Q: What surface does this minibinder cover on its target, a VOC domain-containing protein from Verrucomicrobiota?

Target sequence: MVAKLDGPQFSGGANIAIKCPAHTYDQTVAFYRDTLALPLIEEESDGCIFQFGPNRLWIDKVPNLSHPDIWLEIETNDTEAASSFLKIHGVARRDEVENLREDFNGFFISDPAGVVHLVVGPEEV

Starting binder: MTFLEELRRAKRRNPKNFLEILRRLSRGRFLAIARRHPDVDSPEARAEAQEVLAAARESLDDYSSFARRYMVYRLYRLGAAELAMAREARQ

Predicted complex (target, then binder):
């Protein structure tokens, strides 16, 4: 039984994004959609989403990118507490990755390997 | 007033909380769709759900591309969940 925990809680999120160079985007989408025939959840002009096991795989078309990048997702129960906790542990926010507006409940960090993670608050339904 | 006009007014009135307001108003629209349509999987119900998402997307035109796509995706999931619950309740 866990009655009370100090500090924020973290768990892996279901969203994985491939930040894909514009010059390989069409081929990358075709690989997942046509060659692997994964279920396509959503397709827009600048990206698409596939069902990828228990995850959602985003293929994001990024202009001016020379090589692919991966963004992962971390869920937390409290983004303000998570930000403070991570800062104390030497993990600085990466706000320059994407200019999110003040009302977006989340922020970017990188792990020690340099992998970008979106830290997001609870989703209400 | 159209849903898009309602969203734009809400954003002007309270920009610091707009994403939460967007979520709440969109949920109300998905619930209304579920109430209006005996078959939530009908083309008509799906078209109405897509109209909600389109308005939401357009209301986020001053957000970054990533933030817009992420929020629209989350609203898509919200709508799918509301319609699924309505379907199950009718079985």
């Amino acid at each position: 039984m866990v009655a009370k925990l100090d500090g924020p809680q973290f768990s892996g999120g279901a969203n994985i994004a491939i930040k894909c160079p514009a010059h390989t985007y069409d081929q990358t989408v075709a690989f997942y959609r046509d060659t692997l025939a994964l279920p396509l959840i959503e397709e827009e002009s600048d990206g698409c989403i596939f069902q990828f096991g228990p995850n959602r795989l985003w293929i994001d078309k990024v202009p001016n990118l020379s090589h692919p990048d991966i963004w992962l997702e971390i869920e937390t129960n409290d983004t303000e507490a998570a930000s403070s906790f991570l800062k104390i542990h030497g993990v600085a926010r990466r706000d320059e990755v994407e200019n999110l507006r003040e009302d977006f409940n989340g922020f970017f960090i990188s792990d020690p390997a340099g992998v970008v993670h979106l830290v997001v608050g609870p989703e209400e339904v | 007033m159209t849903f898009l006009e309602e969203l734009r007014r809400a954003k002007r009135r309270n920009p610091k909380n707009f994403l939460e307001i967007l979520r709440r108003l969109s949920r109300g629209r998905f619930l209304a769709i579920a109430r209006r349509h005996p078959d939530v999987d009908s083309p008509e119900a799906r078209a109405e759900a897509q109209e909600v998402l389109a308005a939401a997307r357009e209301s986020l035109d001053d957000y970054s591309s990533f933030a817009r796509r992420y929020m629209v995706y989350r609203l898509y999931r919200l709508g799918a969940a509301e319609l699924a619950m309505a379907r199950e309740a009718r079985q």

A: It covers a set of strands bearing hydrophobic residues such as I49, W58, F108 and L118, along with neighboring loops rich in acidic residues. The binder's helix 4 lies across the strands, while helix 2 meets the loops around target D103 and F104. All structures and effects on binding here are a prediction model's plausible estimates, not measurements.

Q: What does H37N/F66L do in the first trial?

A: Predicted binding is about the same. Binder position 37 is in a loop with no steady target contact. On helix 4, leucine keeps phenylalanine's contacts with target W71, E98 and F108 but loses L100 and L118, so a smaller hydrophobic residue seems tolerable. The parent sequence, meaning the best design so far, is replaced only by an improvement and stays as it is.

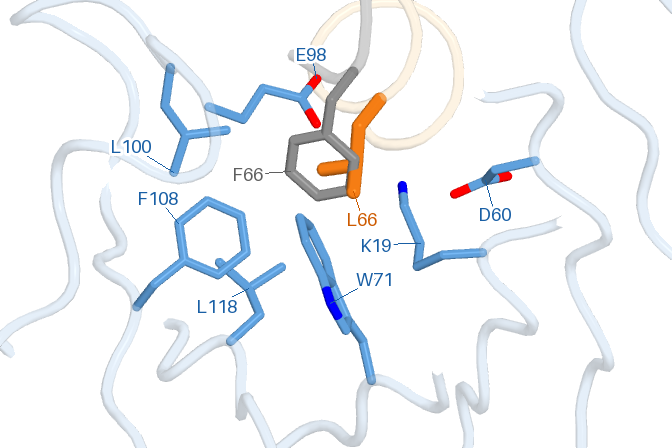
F66L near target W71, L100, F108 and L118, with the old side chain gray, the new one orange and target residues blue. In every panel, a dashed line is a polar contact in that particular model; some don't hold up in repeat predictions, and the text doesn't count them.

Q: And S64P, in the loop before helix 4?

A: The complex is predicted to be about as stable. Proline gives up serine's hydrogen bond to target E98 but rests against E98, N99 and R101, perhaps an even trade.

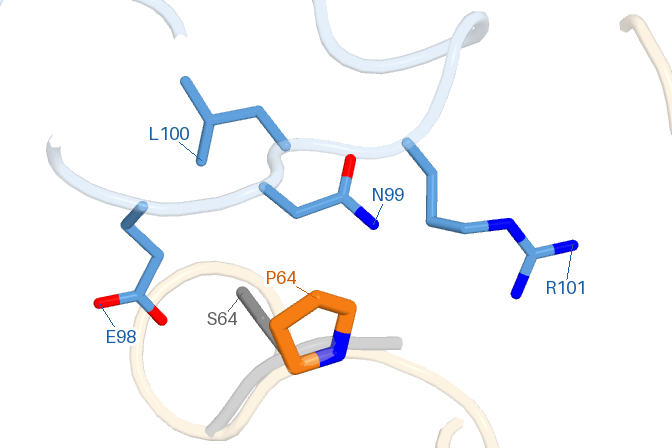
S64P beside target E98, N99 and R101.

Q: What about R57K on helix 3?

A: It leaves predicted binding essentially unchanged. Lysine has less close contact with target E44 than arginine does, but its positive charge preserves the salt bridge.

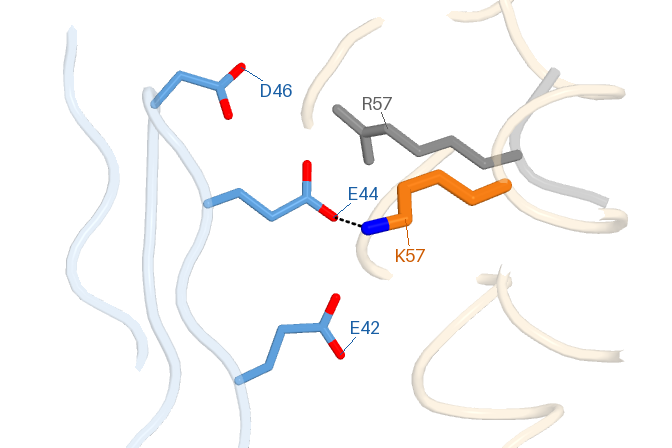
R57K with target E42, E44 and D46.

Q: How does R69M on helix 4 fare?

A: It is predicted to bind more weakly. Arginine lies against target G47 and W58 and forms salt bridges to D46 and D60. Methionine keeps that packing and also touches E44 and I49, but it is uncharged, and the lost salt bridges probably outweigh the gain.

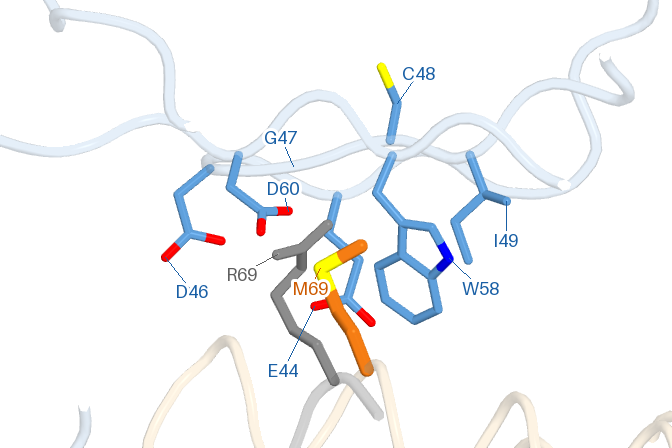
R69M among target D46, I49, W58 and D60.

Q: What happens one position along, with Y70I?

A: This change is predicted to destabilize the complex. Tyrosine sits against target W58, F104, L118 and V120 and hydrogen-bonds to E73. Isoleucine touches only E73 and L118 and cannot make that bond, suggesting that reach and a polar tip both matter. Binder S65 and Y73 also lose hydrogen bonds.

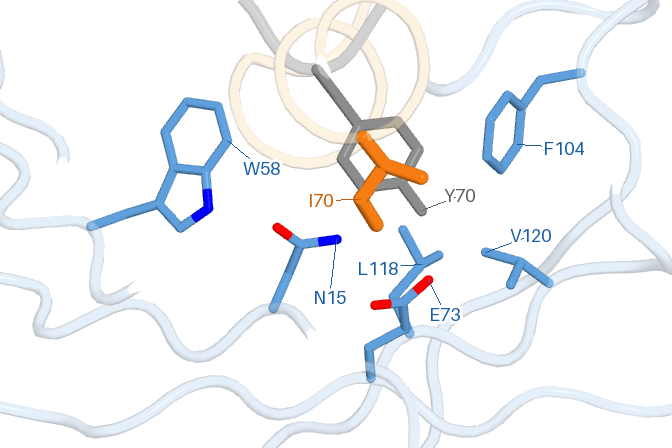
Y70I with target W58, E73, F104, L118 and V120.

Q: And R69L?

A: The variant is predicted to bind far more weakly. No reliable bound arrangement emerges, so its contacts cannot be read. Leucine cannot replace arginine's salt bridges to target D46 and D60, though that doesn't explain why it fares worse than methionine.

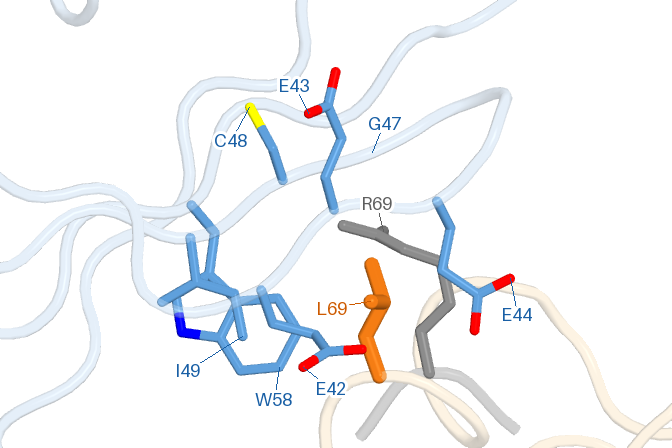
R69L near target E44, G47, I49 and W58.

Q: What does Y76R do, farther along helix 4?

A: It is predicted to bind more tightly, and the change enters the parent sequence. Tyrosine leans on target I41, whereas arginine forms a salt bridge with neighboring E42. A positive charge appears to suit this acidic stretch of strand.

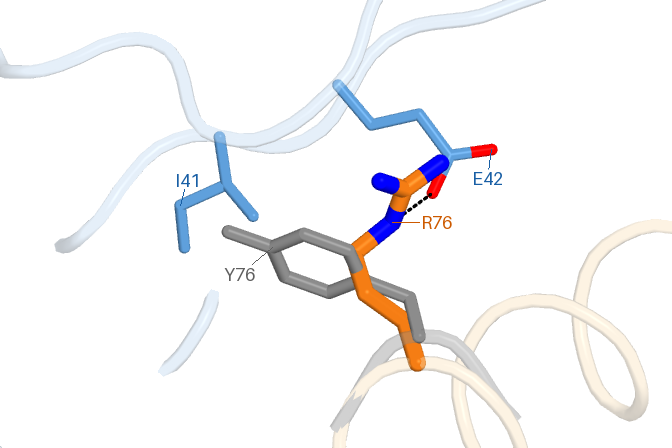
Y76R beside target I41 and E42.

Q: How about Y73R/L78Y, both on helix 4?

A: Together they are predicted to destabilize the complex. Binder Y73 hydrogen-bonds to target N15 and R56 and rests on I49 and W58. Arginine loses those interactions and puts a positive charge beside R56. At binder position 78, leucine only grazes the target, while tyrosine hydrogen-bonds to the backbone of E124. Repulsion from R56 is a plausible cause, but this trial doesn't separate the changes.

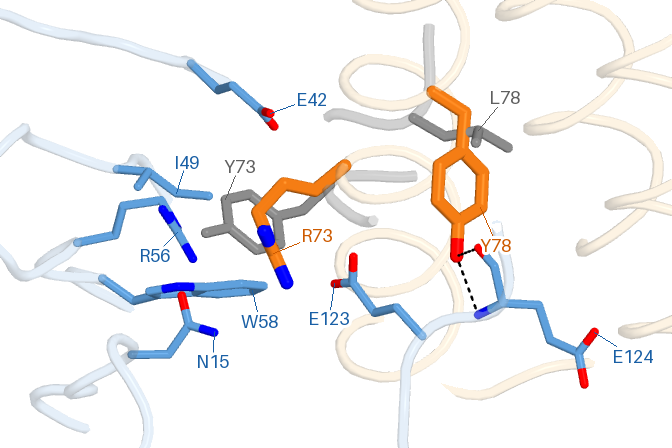
Y73R/L78Y with target N15, R56, W58 and E124.

Q: What does S64P do now that the parent sequence carries Y76R?

A: Again, predicted binding hardly moves. Proline exchanges serine's interactions with target E98 for contact with R101, while binder F66 gains a backbone hydrogen bond to E98, which may compensate. Serine stays.

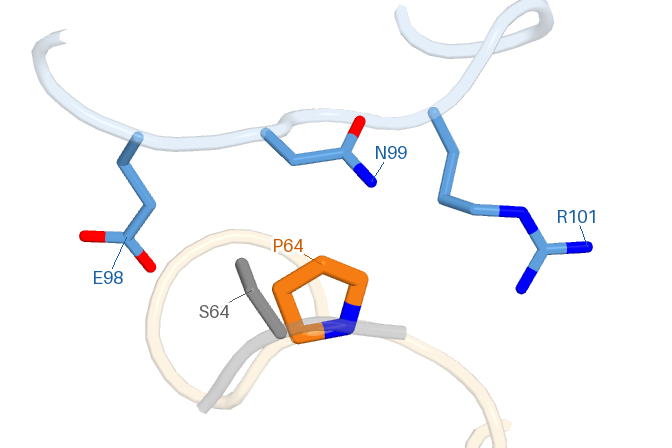
S64P near target E98, N99 and R101.

Q: And Y73D?

A: This change is predicted to stabilize the complex and joins Y76R in the parent sequence. Aspartate gives up tyrosine's hydrogen bond to target N15 but still touches I49 and W58, and it forms a salt bridge with R56. It may also ease repulsion between target R56 and the binder's nearby R76 and R77. Charge pairing would fit the opposite outcome of the variant containing Y73R.

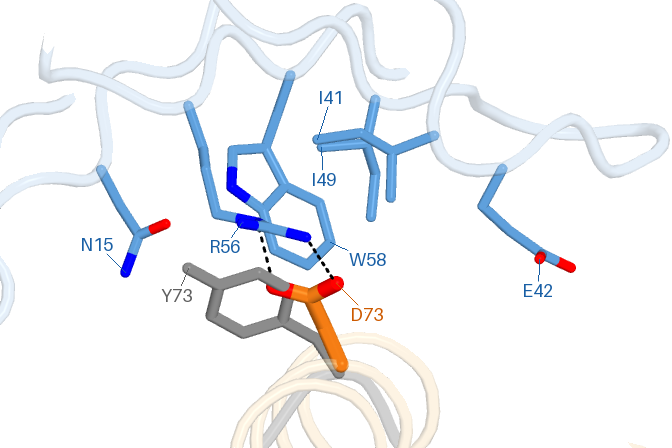
Y73D among target N15, I49, R56 and W58.

Q: What comes of Y63R/R69A?

A: The pair is predicted to bind much more weakly. In the binder's loop, Y63 lies against target R101 and hydrogen-bonds to D103, while arginine there finds no lasting contact. Alanine at binder position 69 keeps only target W58, losing E44, G47 and the D60 salt bridge. Either change could be responsible, although the other replacements of R69 suggest its loss contributes.

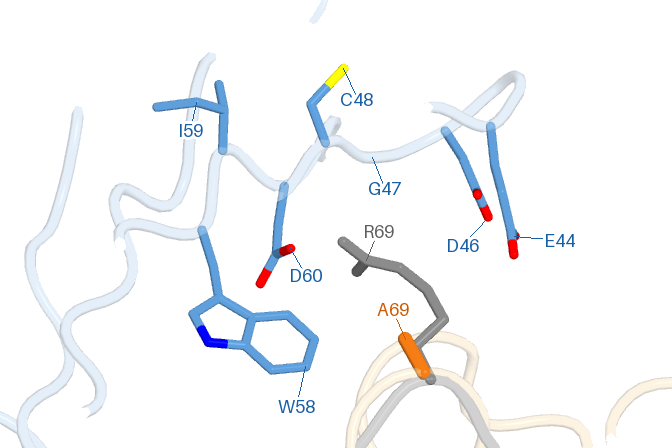
R69A with target E44, G47, W58 and D60.

Q: How does Y70R compare with the parent sequence?

A: It is predicted to destabilize the complex greatly. Arginine keeps tyrosine's contacts with target F104 and L118 and replaces the hydrogen bond to E73 with salt bridges to E73 and E123, so the contacts don't explain the result. Possibly those bridges cannot repay the cost of placing a charge among hydrophobic residues.

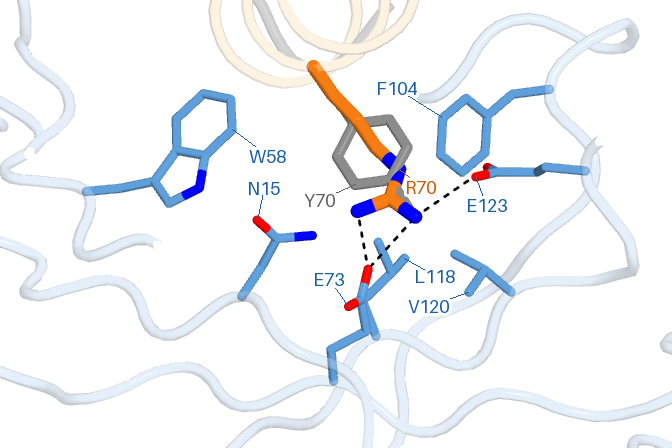
Y70R near target E73, F104, L118 and E123.

Q: And E88A, near the end of helix 4?

A: It makes no appreciable difference to predicted binding. Neither glutamate nor alanine holds a contact with the target.

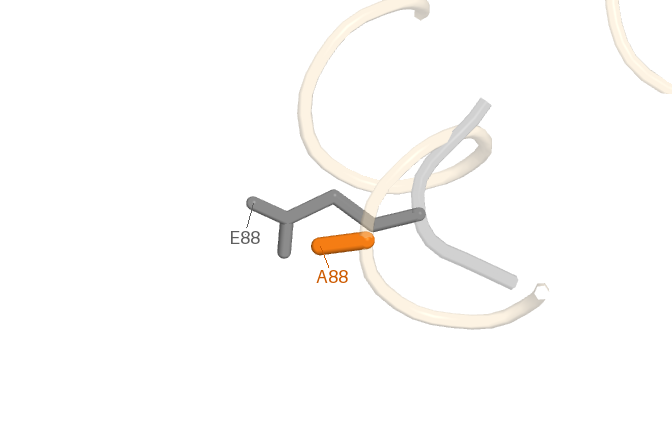
E88A, with no target residue close enough to be drawn.

Q: What about L19F/D62E?

A: This variant is predicted to bind more weakly. On helix 2, phenylalanine keeps leucine's interactions with target D103 but loses F104, and binder F18 loses its backbone hydrogen bond to D103. Glutamate at loop position 62 retains the salt bridge to target R101. That points toward the bulkier residue at 19, though neither change is tested alone.

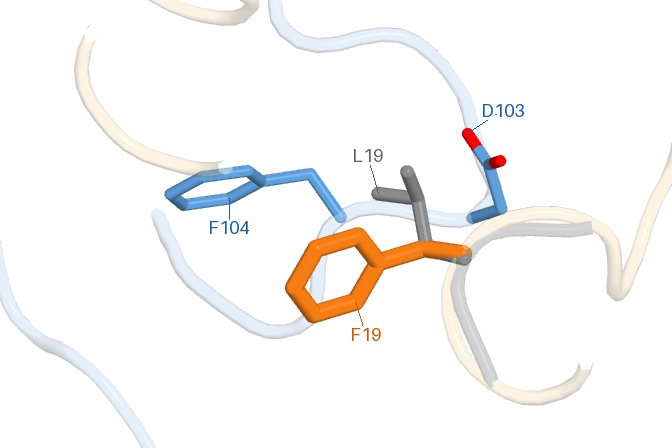
L19F beside target D103 and F104.

Q: What does F18Y do on the same helix?

A: The predicted stability of the complex stays about level. Both residues hydrogen-bond to target D103 through the backbone, which an added ring hydroxyl need not disturb.

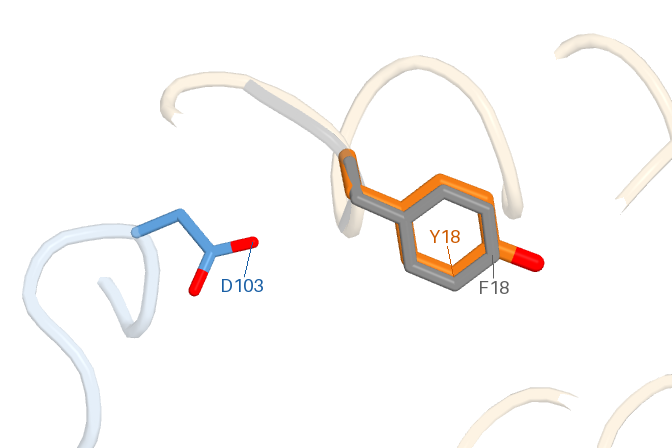
F18Y beside target D103.

Q: And the combination F18Y/E82I?

A: It is predicted to bind more tightly, and both changes enter the parent sequence. Binder position 18 keeps its backbone bond to target D103. On helix 4, E82 has no steady contact, and isoleucine only brushes target V125. Elsewhere, binder R27 gains contact with target V125, binder R74 a hydrogen bond to the P122 backbone, and binder R77 a salt bridge to E123. Since F18Y alone is neutral, E82I seems to make the difference, at least alongside Y18. Removing a negative charge may help the target's acidic tail settle against the binder.

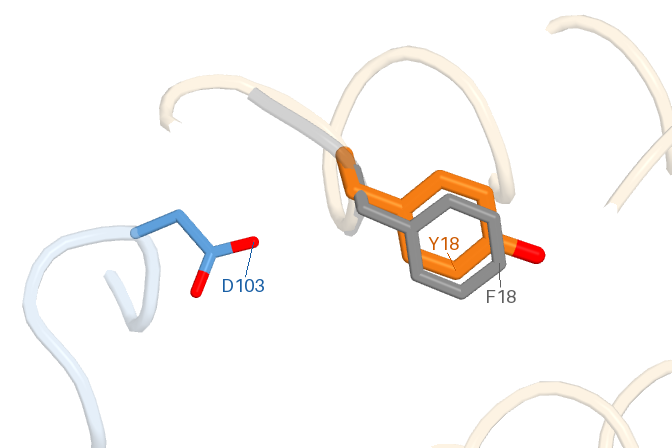
F18Y, from the paired change, near target D103.

Q: How does R76D fare?

A: A large destabilization of the complex is predicted. Arginine touches target I41 and pairs with E42, whereas aspartate keeps no steady contact. It is shorter and probably repelled by E42, consistent with the predicted preference for arginine over tyrosine here.

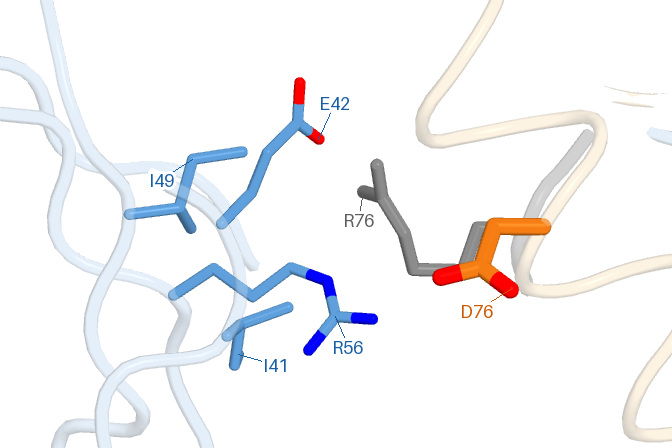
R76D with target I41, E42, I49 and R56.

Q: What happens with K16R/Y70N?

A: The variant is predicted to bind far more weakly, with no dependable placement on the target. In the parent sequence, loop residue K16 touches target E102, and Y70 hydrogen-bonds to target E73 amid F104, L118 and V120. The other trials at position 70 make the lost tyrosine the likelier cause, but K16R is not tested separately.

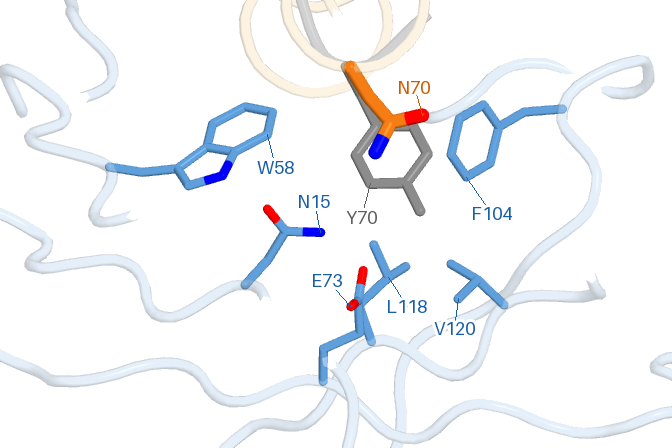
Y70N near target E73, F104, L118 and V120.

Q: Which design ranks best overall?

A: The one carrying F18Y/Y73D/Y76R/E82I, which is predicted to bind far more tightly than the starting binder, with a confidently modelled interface.

Its sequence: MTFLEELRRAKRRNPKNYLEILRRLSRGRFLAIARRHPDVDSPEARAEAQEVLAAARESLDDYSSFARRYMVDRLRRLGAAILAMAREARQ

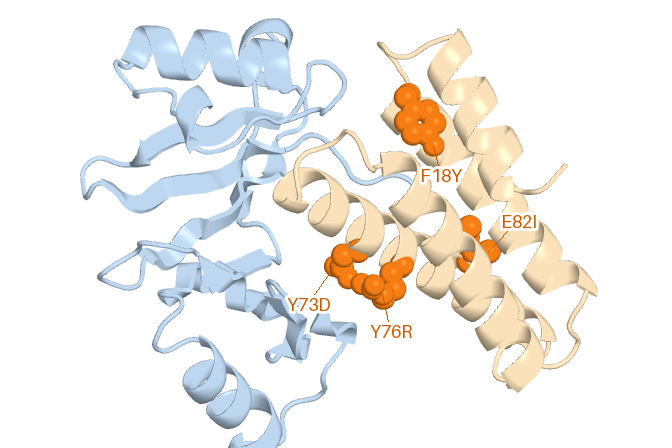
The whole final complex, with the target pale blue, the binder pale orange and the side chains that differ from the start as orange spheres.

Q: What does this target want from a binder?

A: The predictions favor a helix 4 that combines hydrophobic contact with well-placed charges. At its center, binder position 70 favors tyrosine, whose ring meets target F104, L118 and V120 while its hydroxyl reaches E73. Position 66 takes phenylalanine or leucine against target W71 and F108.

Around that center, they favor arginine at binder position 69 for target D60, aspartate at 73 for target R56, and arginine at 76 for target E42. Isoleucine appears preferable to glutamate at 82, near the target's acidic tail. Binder L19, D62 and Y63 hold the target loop from R101 to F104, while positions 18, 57, 64 and 88 tolerate the changes tried.

The predictions argue against uncharged replacements for binder R69, giving up Y70 even for extra salt bridges, and an acid at 76. Less certainly, because the evidence comes from paired changes, they also disfavor a positive charge at 73 and a bulkier residue at 19.